Designing a nanobody against YhbY

How does a binder grip a surface where acidic side chains surround a few hydrophobic ones, with a basic loop close by? That is the problem posed by this largely helical site on YhbY, a ribosome assembly RNA-binding protein from a gammaproteobacterium. Every structure and binding verdict here comes from computation, not experiment.

Target sequence: MHLTGKQKRSLRGMAHDKKPVVSIGSQGLSESVLSEIEIALEHHELIKIKLPAGNKEERSEMLTKACSETLSEPIQLIGRVGVLFRKAKKSKIEFA

Starting nanobody: EVQLVESGGGLVQAGGSLRLSCVASGIDVEDSQLAWYRQPPGNERDWVATIRDGQTKYADSVKGRFTVSRDNAKNTLYLQMNSLEPEDTATYYCWDVFRRIWGQGTLVTVSS

Predicted complex (target, then binder):
Amino acid sequence: MHLTGKQKRSLRGMAHDKKPVVSIGSQGLSESVLSEIEIALEHHELIKIKLPAGNKEERSEMLTKACSETLSEPIQLIGRVGVLFRKAKKSKIEFA
Amino acid sequence: EVQLVESGGGLVQAGGSLRLSCVASGIDVEDSQLAWYRQPPGNERDWVATIRDGQTKYADSVKGRFTVSRDNAKNTLYLQMNSLEPEDTATYYCWDVFRRIWGQGTLVTVSS
Repeated sequence: MHLTGKQKRSLRGMAHDKKPVVSIGSQGLSESVLSEIEIALEHHELIKIKLPAGNKEERSEMLTKACSETLSEPIQLIGRVGVLFRKAKKSKIEFA
Repeated sequence: EVQLVESGGGLVQAGGSLRLSCVASGIDVEDSQLAWYRQPPGNERDWVATIRDGQTKYADSVKGRFTVSRDNAKNTLYLQMNSLEPEDTATYYCWDVFRRIWGQGTLVTVSS
């Protein structure tokens, strides 16, 4: 999936007031965490997740790994919060 | 009841090829998000590839050498592994992340 810069900016705006729905703890991307992310993406398409403590590179790598394994797009990373997007089979988020 | 059954593993020399199969029942591979994972001896399970809605993504370590495909009529997911290296030695698992269903795994051993 390829998102334009305009589309990513729109998604960041939509995500602003959302709360994280999944937390990645010290155990990393466990089976249950991946399943929670999968379920959340299919229901909401645009979600926030809480990343484990670490430096910025470690958080970025974790977000990239989560997105790769779920075929979702990384939209934003601020502090310990990552924003992911993946269209559900019945798409809910539209772009102009 | 959902089941995933892997097969096709074995012993192969470095540079060789194998094709793994994952036969599904209780779900349709065409409509599912499925992944291949592998577990090297004594190590953590590693992501290999994911397929959803015709899109596929691969771990960097296997990109260009491994290909995921499916045969919807046989309800089977395949992993074609080419240019195998000893580092590819692992038990390979097919996984439905959404339903948390794993297959039993199939062992691939790559000798130098």

Numbering runs sequentially along each chain, not by an antibody scheme. Mutations are always in the nanobody, whose binding loops are CDR1, CDR2 and CDR3. Each mutant is compared with the working design, the best so far.

Q: In the binder, S32 (CDR1) grazes target K89, T50 (CDR2) hydrogen-bonds to target E69's backbone and touches L71, and F98 (CDR3) rests on target E38 and I39. Does S32T/T50K/F98Y sacrifice binding strength?

A: Yes, much predicted strength is lost, and no reliable pose emerges. Lysine may be too long for position 50, though no mutation is isolated.

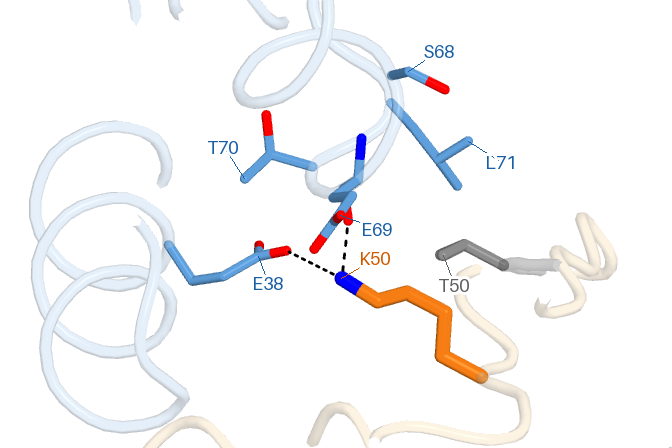
T50K near target E69 and L71, with the old side chain gray, the new one orange and target residues blue. These views use one predicted model apiece and draw its polar contacts as dashes; the text goes by what most predictions agree on, which may be fewer bonds.

Q: Binder R52 (CDR2) forms a salt bridge with target E42, hydrogen-bonds to K87's backbone and lies against the like-charged R86. Binder R100 (CDR3) touches target S32 and S35. Does T50V/R52N/R100H leave binding unchanged?

A: No, predicted binding goes down sharply, with no dependable pose. Losing two arginines plausibly hurts on an acidic surface.

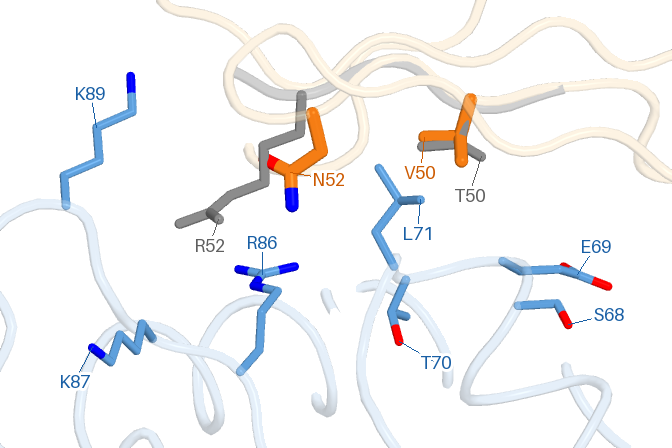
R52N and T50V, overlaid on the working pose near target E69, L71 and R86.

Q: Binder D31 (CDR1) makes a backbone hydrogen bond to target K89. Does D31Y/R52P give the target a stronger partner?

A: No, a far weaker one is predicted, and its placement is uncertain. Proline cannot replace the salt bridge and may distort CDR2.

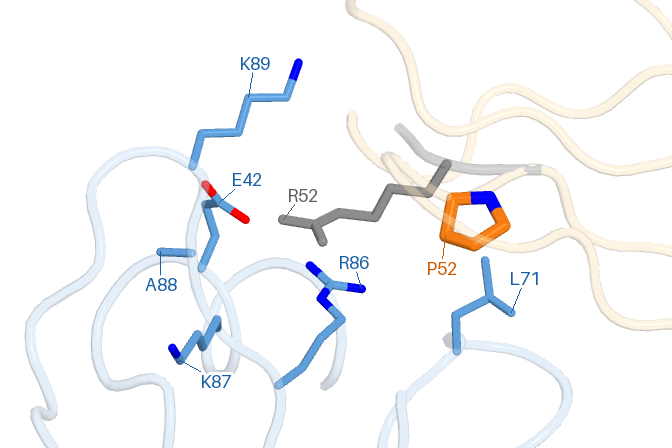
R52P, overlaid on the working pose near target E42, R86 and K87.

Q: Binder D53 (CDR2) just reaches target K89, while binder R100 lies against the helix carrying target S32 and S35. Does D53E/R100A cost binding strength?

A: Yes, predicted strength falls, and the pose is unresolved. Alanine's lack of reach and charge is a possible cause.

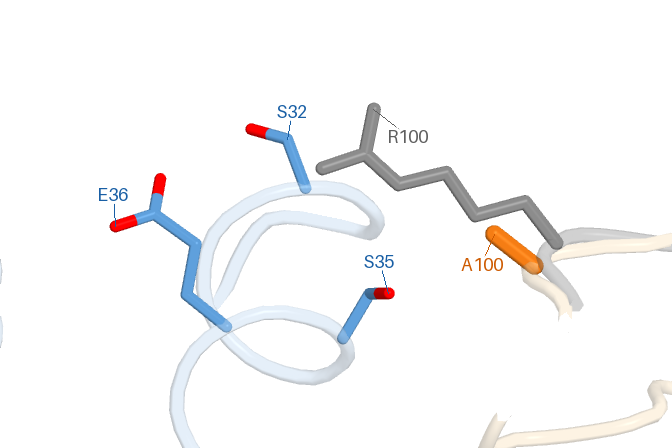
R100A beside target S32, S35 and E36.

Q: Binder Q33 (CDR1) hydrogen-bonds to target E38 and R86, and binder Q55 (CDR2) brushes target M1 and L71. Does Q33M/Q55E/F98Y leave binding unchanged?

A: No, modelled binding drops steeply, leaving no trustworthy contacts. Methionine gives up glutamine's polar amide and glutamate adds negative charge, either of which might contribute.

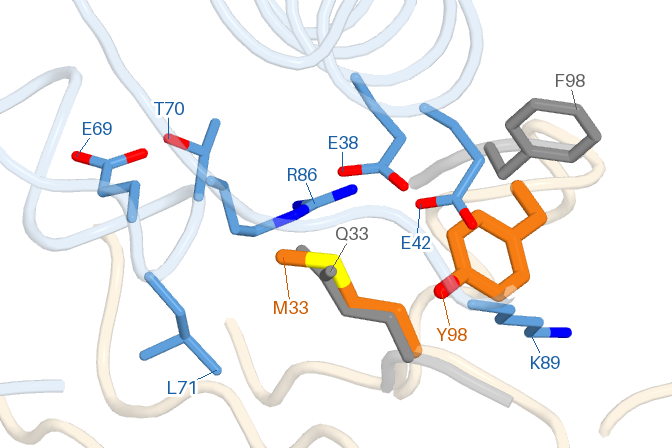
Q33M and F98Y near target E38, E42 and R86.

Q: Binder I51 (CDR2) only skims target L71, whereas binder F98 covers target E38 and I39. Does D31T/I51L/F98I make a stronger partner?

A: No, the prediction is a weaker one. Without a settled pose, the contacts offer no explanation.

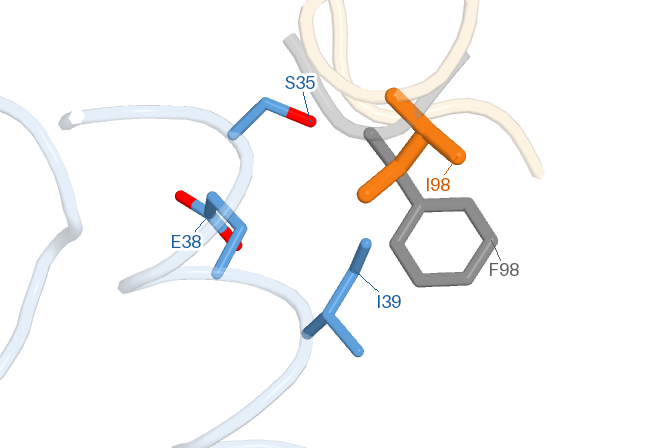
F98I beside target S35, E38 and I39.

Q: At the same three positions, does D31E/I51L/F98S sacrifice binding strength?

A: No, predicted strength is roughly preserved, though the mutant is not adopted. Binder E31 keeps the backbone bond to target K89 and adds a salt bridge to it. Binder L51 remains marginal, and binder S98 only grazes target S35 and E38. The new charge pair may offset the lost aromatic packing.

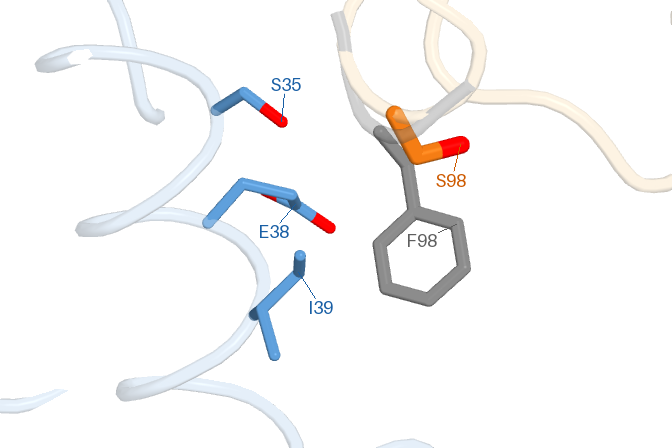
F98S beside target S35, E38 and I39.

Q: Binder D31 and D53 sit by target K89, and binder R100 by target S32 and S35. Does D31E/D53V/R100D leave binding unchanged?

A: No, computed binding goes far down, with no credible pose. Aspartate at position 100 may be repelled by nearby target E31 and E36, although D53V could also matter.

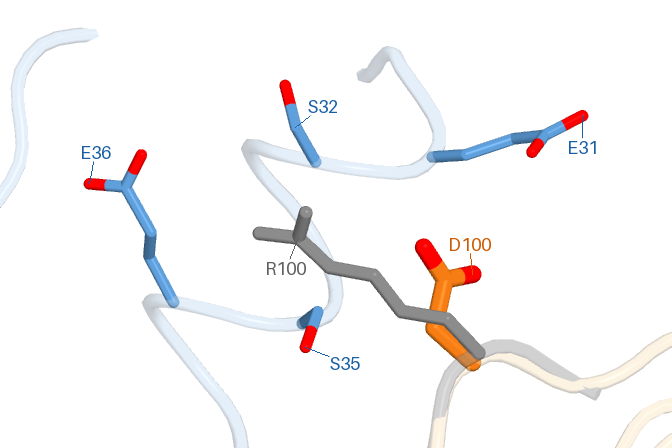
R100D, overlaid on the working pose near target E31, S32, S35 and E36.

Q: Binder K57 (CDR2) lies along target S68 and L71, and binder Q33 links target E38 and R86. Does Q33Y/K57Y give the target a stronger partner?

A: No, a much weaker one is expected, and it cannot be placed reliably. Two rings may crowd the interface, and a positive charge is gone.

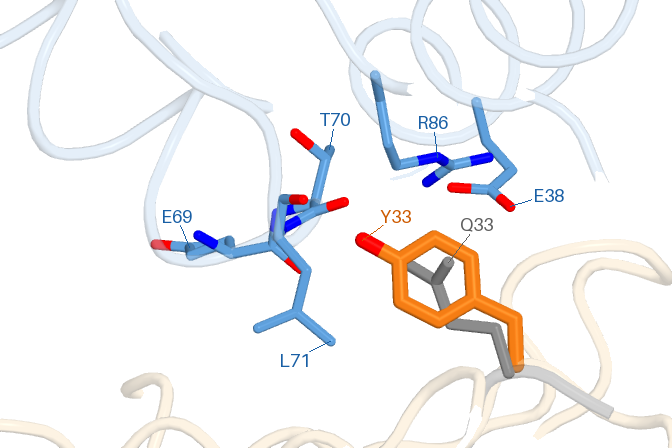
Q33Y, overlaid on the working pose near target E38, T70 and R86.

Q: Binder T56 (CDR2) has only glancing contact with target L71. Does T56I sacrifice binding strength?

A: No, predicted strength improves, and T56I enters the working design. Isoleucine touches target L71 just as lightly, so the contacts do not explain the gain.

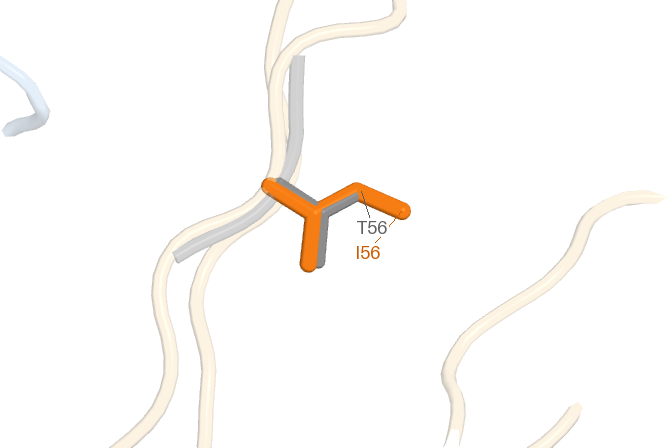
T56I, with no target residue near enough to draw.

Q: Binder Q33 still hydrogen-bonds to target E38 and R86. Does Q33M alone leave binding unchanged?

A: No, predicted binding goes down. Methionine settles against target T70, L71 and R86, and binder Q55 gains packing with target L71. However, binder R52, W95 and F98 lose their packing with target R86, L34 and I39, respectively. Here the new contacts apparently fail to repay those losses and the missing hydrogen bonds.

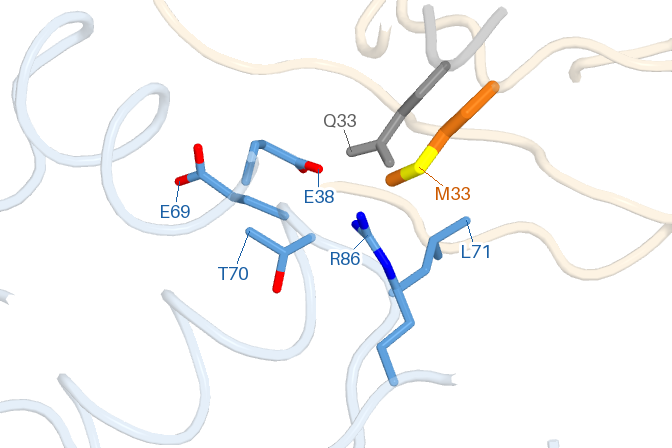
Q33M among target E38, T70, L71 and R86.

Q: Binder T50 and K57 both touch target L71, and the threonine also bonds to target E69's backbone. Does Q33M/T50S/K57R make a stronger partner than the working design?

A: No, a weaker one is predicted. Binder R57 keeps lysine's packing and adds hydrogen bonds to the backbones of target C67 and S72, plus a salt bridge with E73. But binder S50 lacks the bond to target E69, binder M33 offers only packing against target E38, T70 and L71, and several contacts elsewhere slip. Those losses may outweigh arginine's additions.

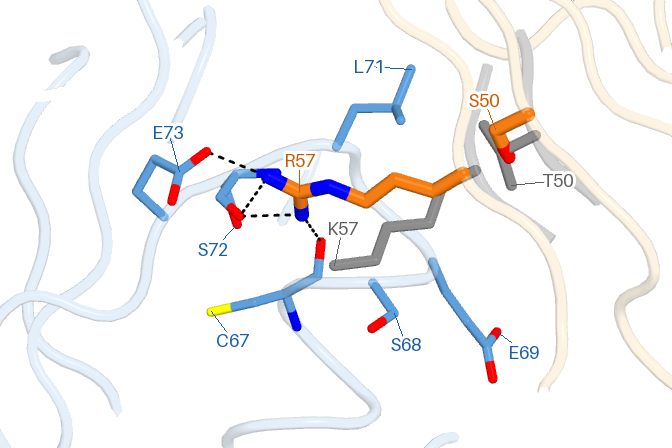
K57R and T50S near target C67, E69, S72 and E73.

Q: Binder V97 (CDR3) nestles against target L34 and E38, and binder R52 pairs with target E42. Does D31E/R52D/V97Q sacrifice binding strength?

A: Yes, the predicted loss is large, and no pose is convincing. Aspartate at position 52 probably repels target E42, though its share of the loss is unknown.

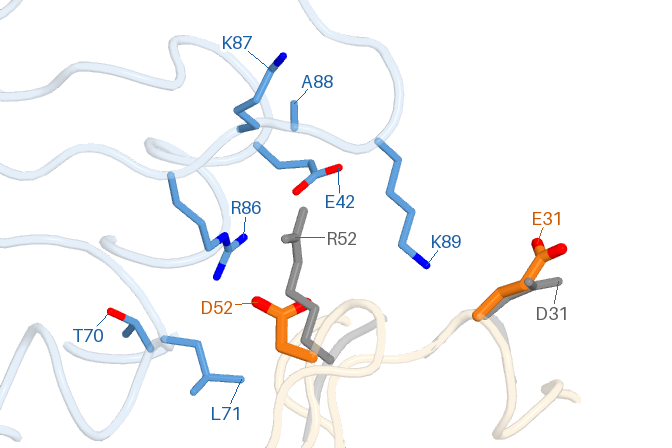
R52D and D31E, overlaid on the working pose near target E42, R86 and K89.

Q: Binder T50 and K57 meet the stretch around target L71, while binder V97 meets target L34 and E38. Does T50S/K57R/V97T leave binding unchanged?

A: No, predicted binding goes up, and all three mutations join T56I. Binder R57 again engages target C67, S72 and E73, and this time binder S50 keeps the bond to target E69. Binder T97 retains valine's packing and makes a backbone hydrogen bond to target S35. Binder Q33 trades its hydrogen bond with target E38 for one to E69's backbone. Arginine's polar network is a likely contributor, but credit belongs to the set.

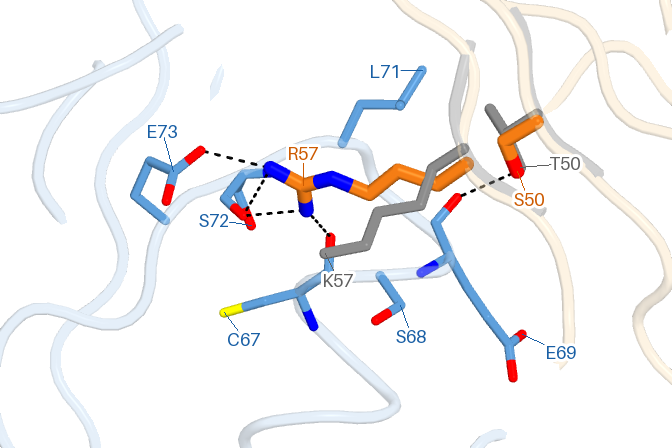
K57R and T50S beside target C67, E69, L71, S72 and E73.

Q: Binder F98 lays its ring on target E38 and I39. Does F98L give the target a stronger partner?

A: No, a roughly equivalent one is predicted, so phenylalanine stays. Leucine covers the same residues and makes a backbone hydrogen bond to target S35, while binder R100 loses a salt bridge it had acquired with target E31. The ring itself seems dispensable.

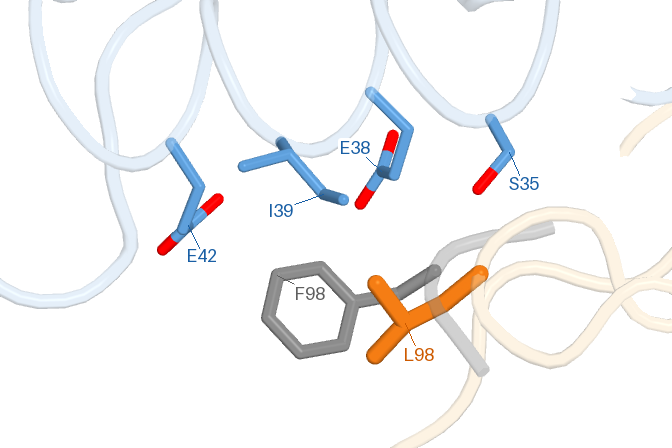
F98L near target S35, E38, I39 and E42.

Q: Binder Q33 now leans on target E38 and T70 and hydrogen-bonds to target R86 and the E69 backbone. Does Q33M sacrifice binding strength in this setting?

A: Yes, predicted strength falls heavily, and the pose becomes uncertain. Losing the amide's hydrogen bonds may be costly in this particular background.

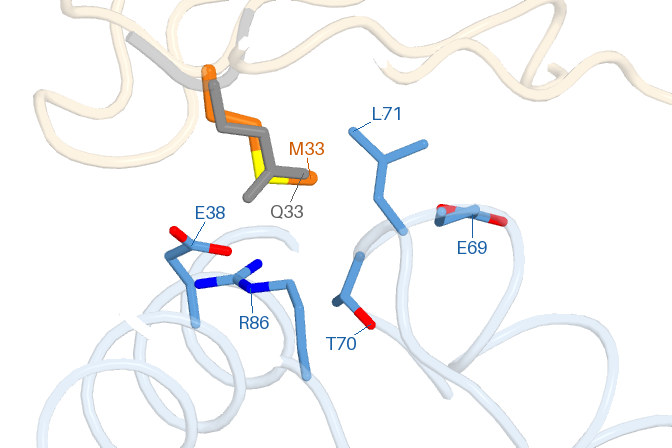
Q33M near target E38, E69, T70 and R86.

Q: Binder R57 bonds to target C67, S72 and E73, binder D31 to target K89, and binder I51 skims target L71. Does D31N/I51L/R57L leave binding unchanged?

A: No, modelled binding declines greatly, without a reliable pose. Leucine can make none of arginine's polar contacts, a plausible cause that is not tested alone.

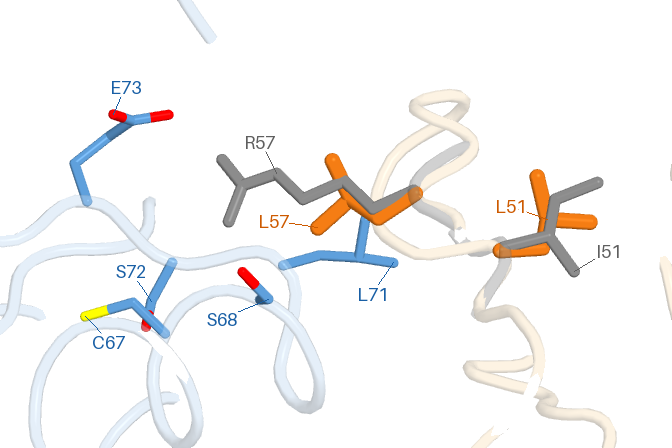
R57L and I51L, overlaid on the working pose near target C67, L71, S72 and E73.

Q: Binder R100 touches target E31, S32 and S35, forming a salt bridge with the first, and binder Q33 still bonds to target E69 and R86. Does Q33M/R100K give the target a stronger partner?

A: Yes, a stronger one is predicted, and both mutations are kept. Binder M33 fits against target E38, T70 and L71, while binder K100 lies along target E31 and S35 and hydrogen-bonds to S32. Because Q33M alone fares far worse in the same design, R100K accounts for the turnaround, perhaps by letting the loops seat differently. Whether lysine would help without methionine is untested.

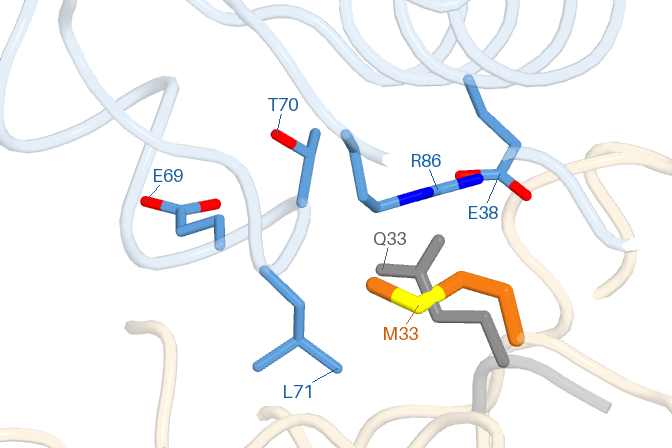
Q33M beside target E38, T70 and L71.

The best design overall is Q33M/T50S/T56I/K57R/V97T/R100K. It is predicted to bind far better than the start, with a confidently modelled interface.

Final sequence: EVQLVESGGGLVQAGGSLRLSCVASGIDVEDSMLAWYRQPPGNERDWVASIRDGQIRYADSVKGRFTVSRDNAKNTLYLQMNSLEPEDTATYYCWDTFRKIWGQGTLVTVSS

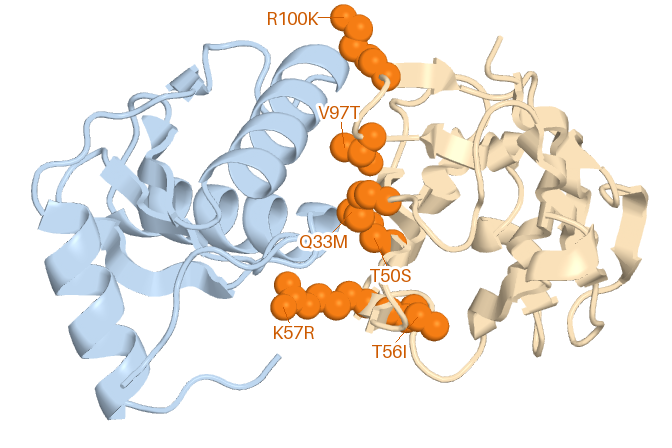
The final complex, with the target pale blue, the binder pale orange and side chains that differ from the start as orange spheres.

The predictions favor a binder that brings positive side chains to this acidic site: arginine at 52 for target E42, arginine at 57 for target E73 and the neighboring backbone, and lysine or arginine at 100 near target E31 and S32. Every mutant that removes one of these charges fares worse, though always alongside other mutations. Binder framework residues complete the interface, with Y37 and W47 meeting target E69, and W102 joining CDR3's W95 at target E31.

The models also favor a small hydroxyl side chain at binder position 50, isoleucine at 56, compact threonine or valine at 97, and phenylalanine or leucine at 98 to cover target E38 and I39, although serine is tolerated there in one combination. Position 33 depends on context, with glutamine preferred alongside binder R100 and methionine succeeding only with K100. The predictions argue against stripping or reversing the positive charges, and against carrying methionine 33 into a design without its lysine partner.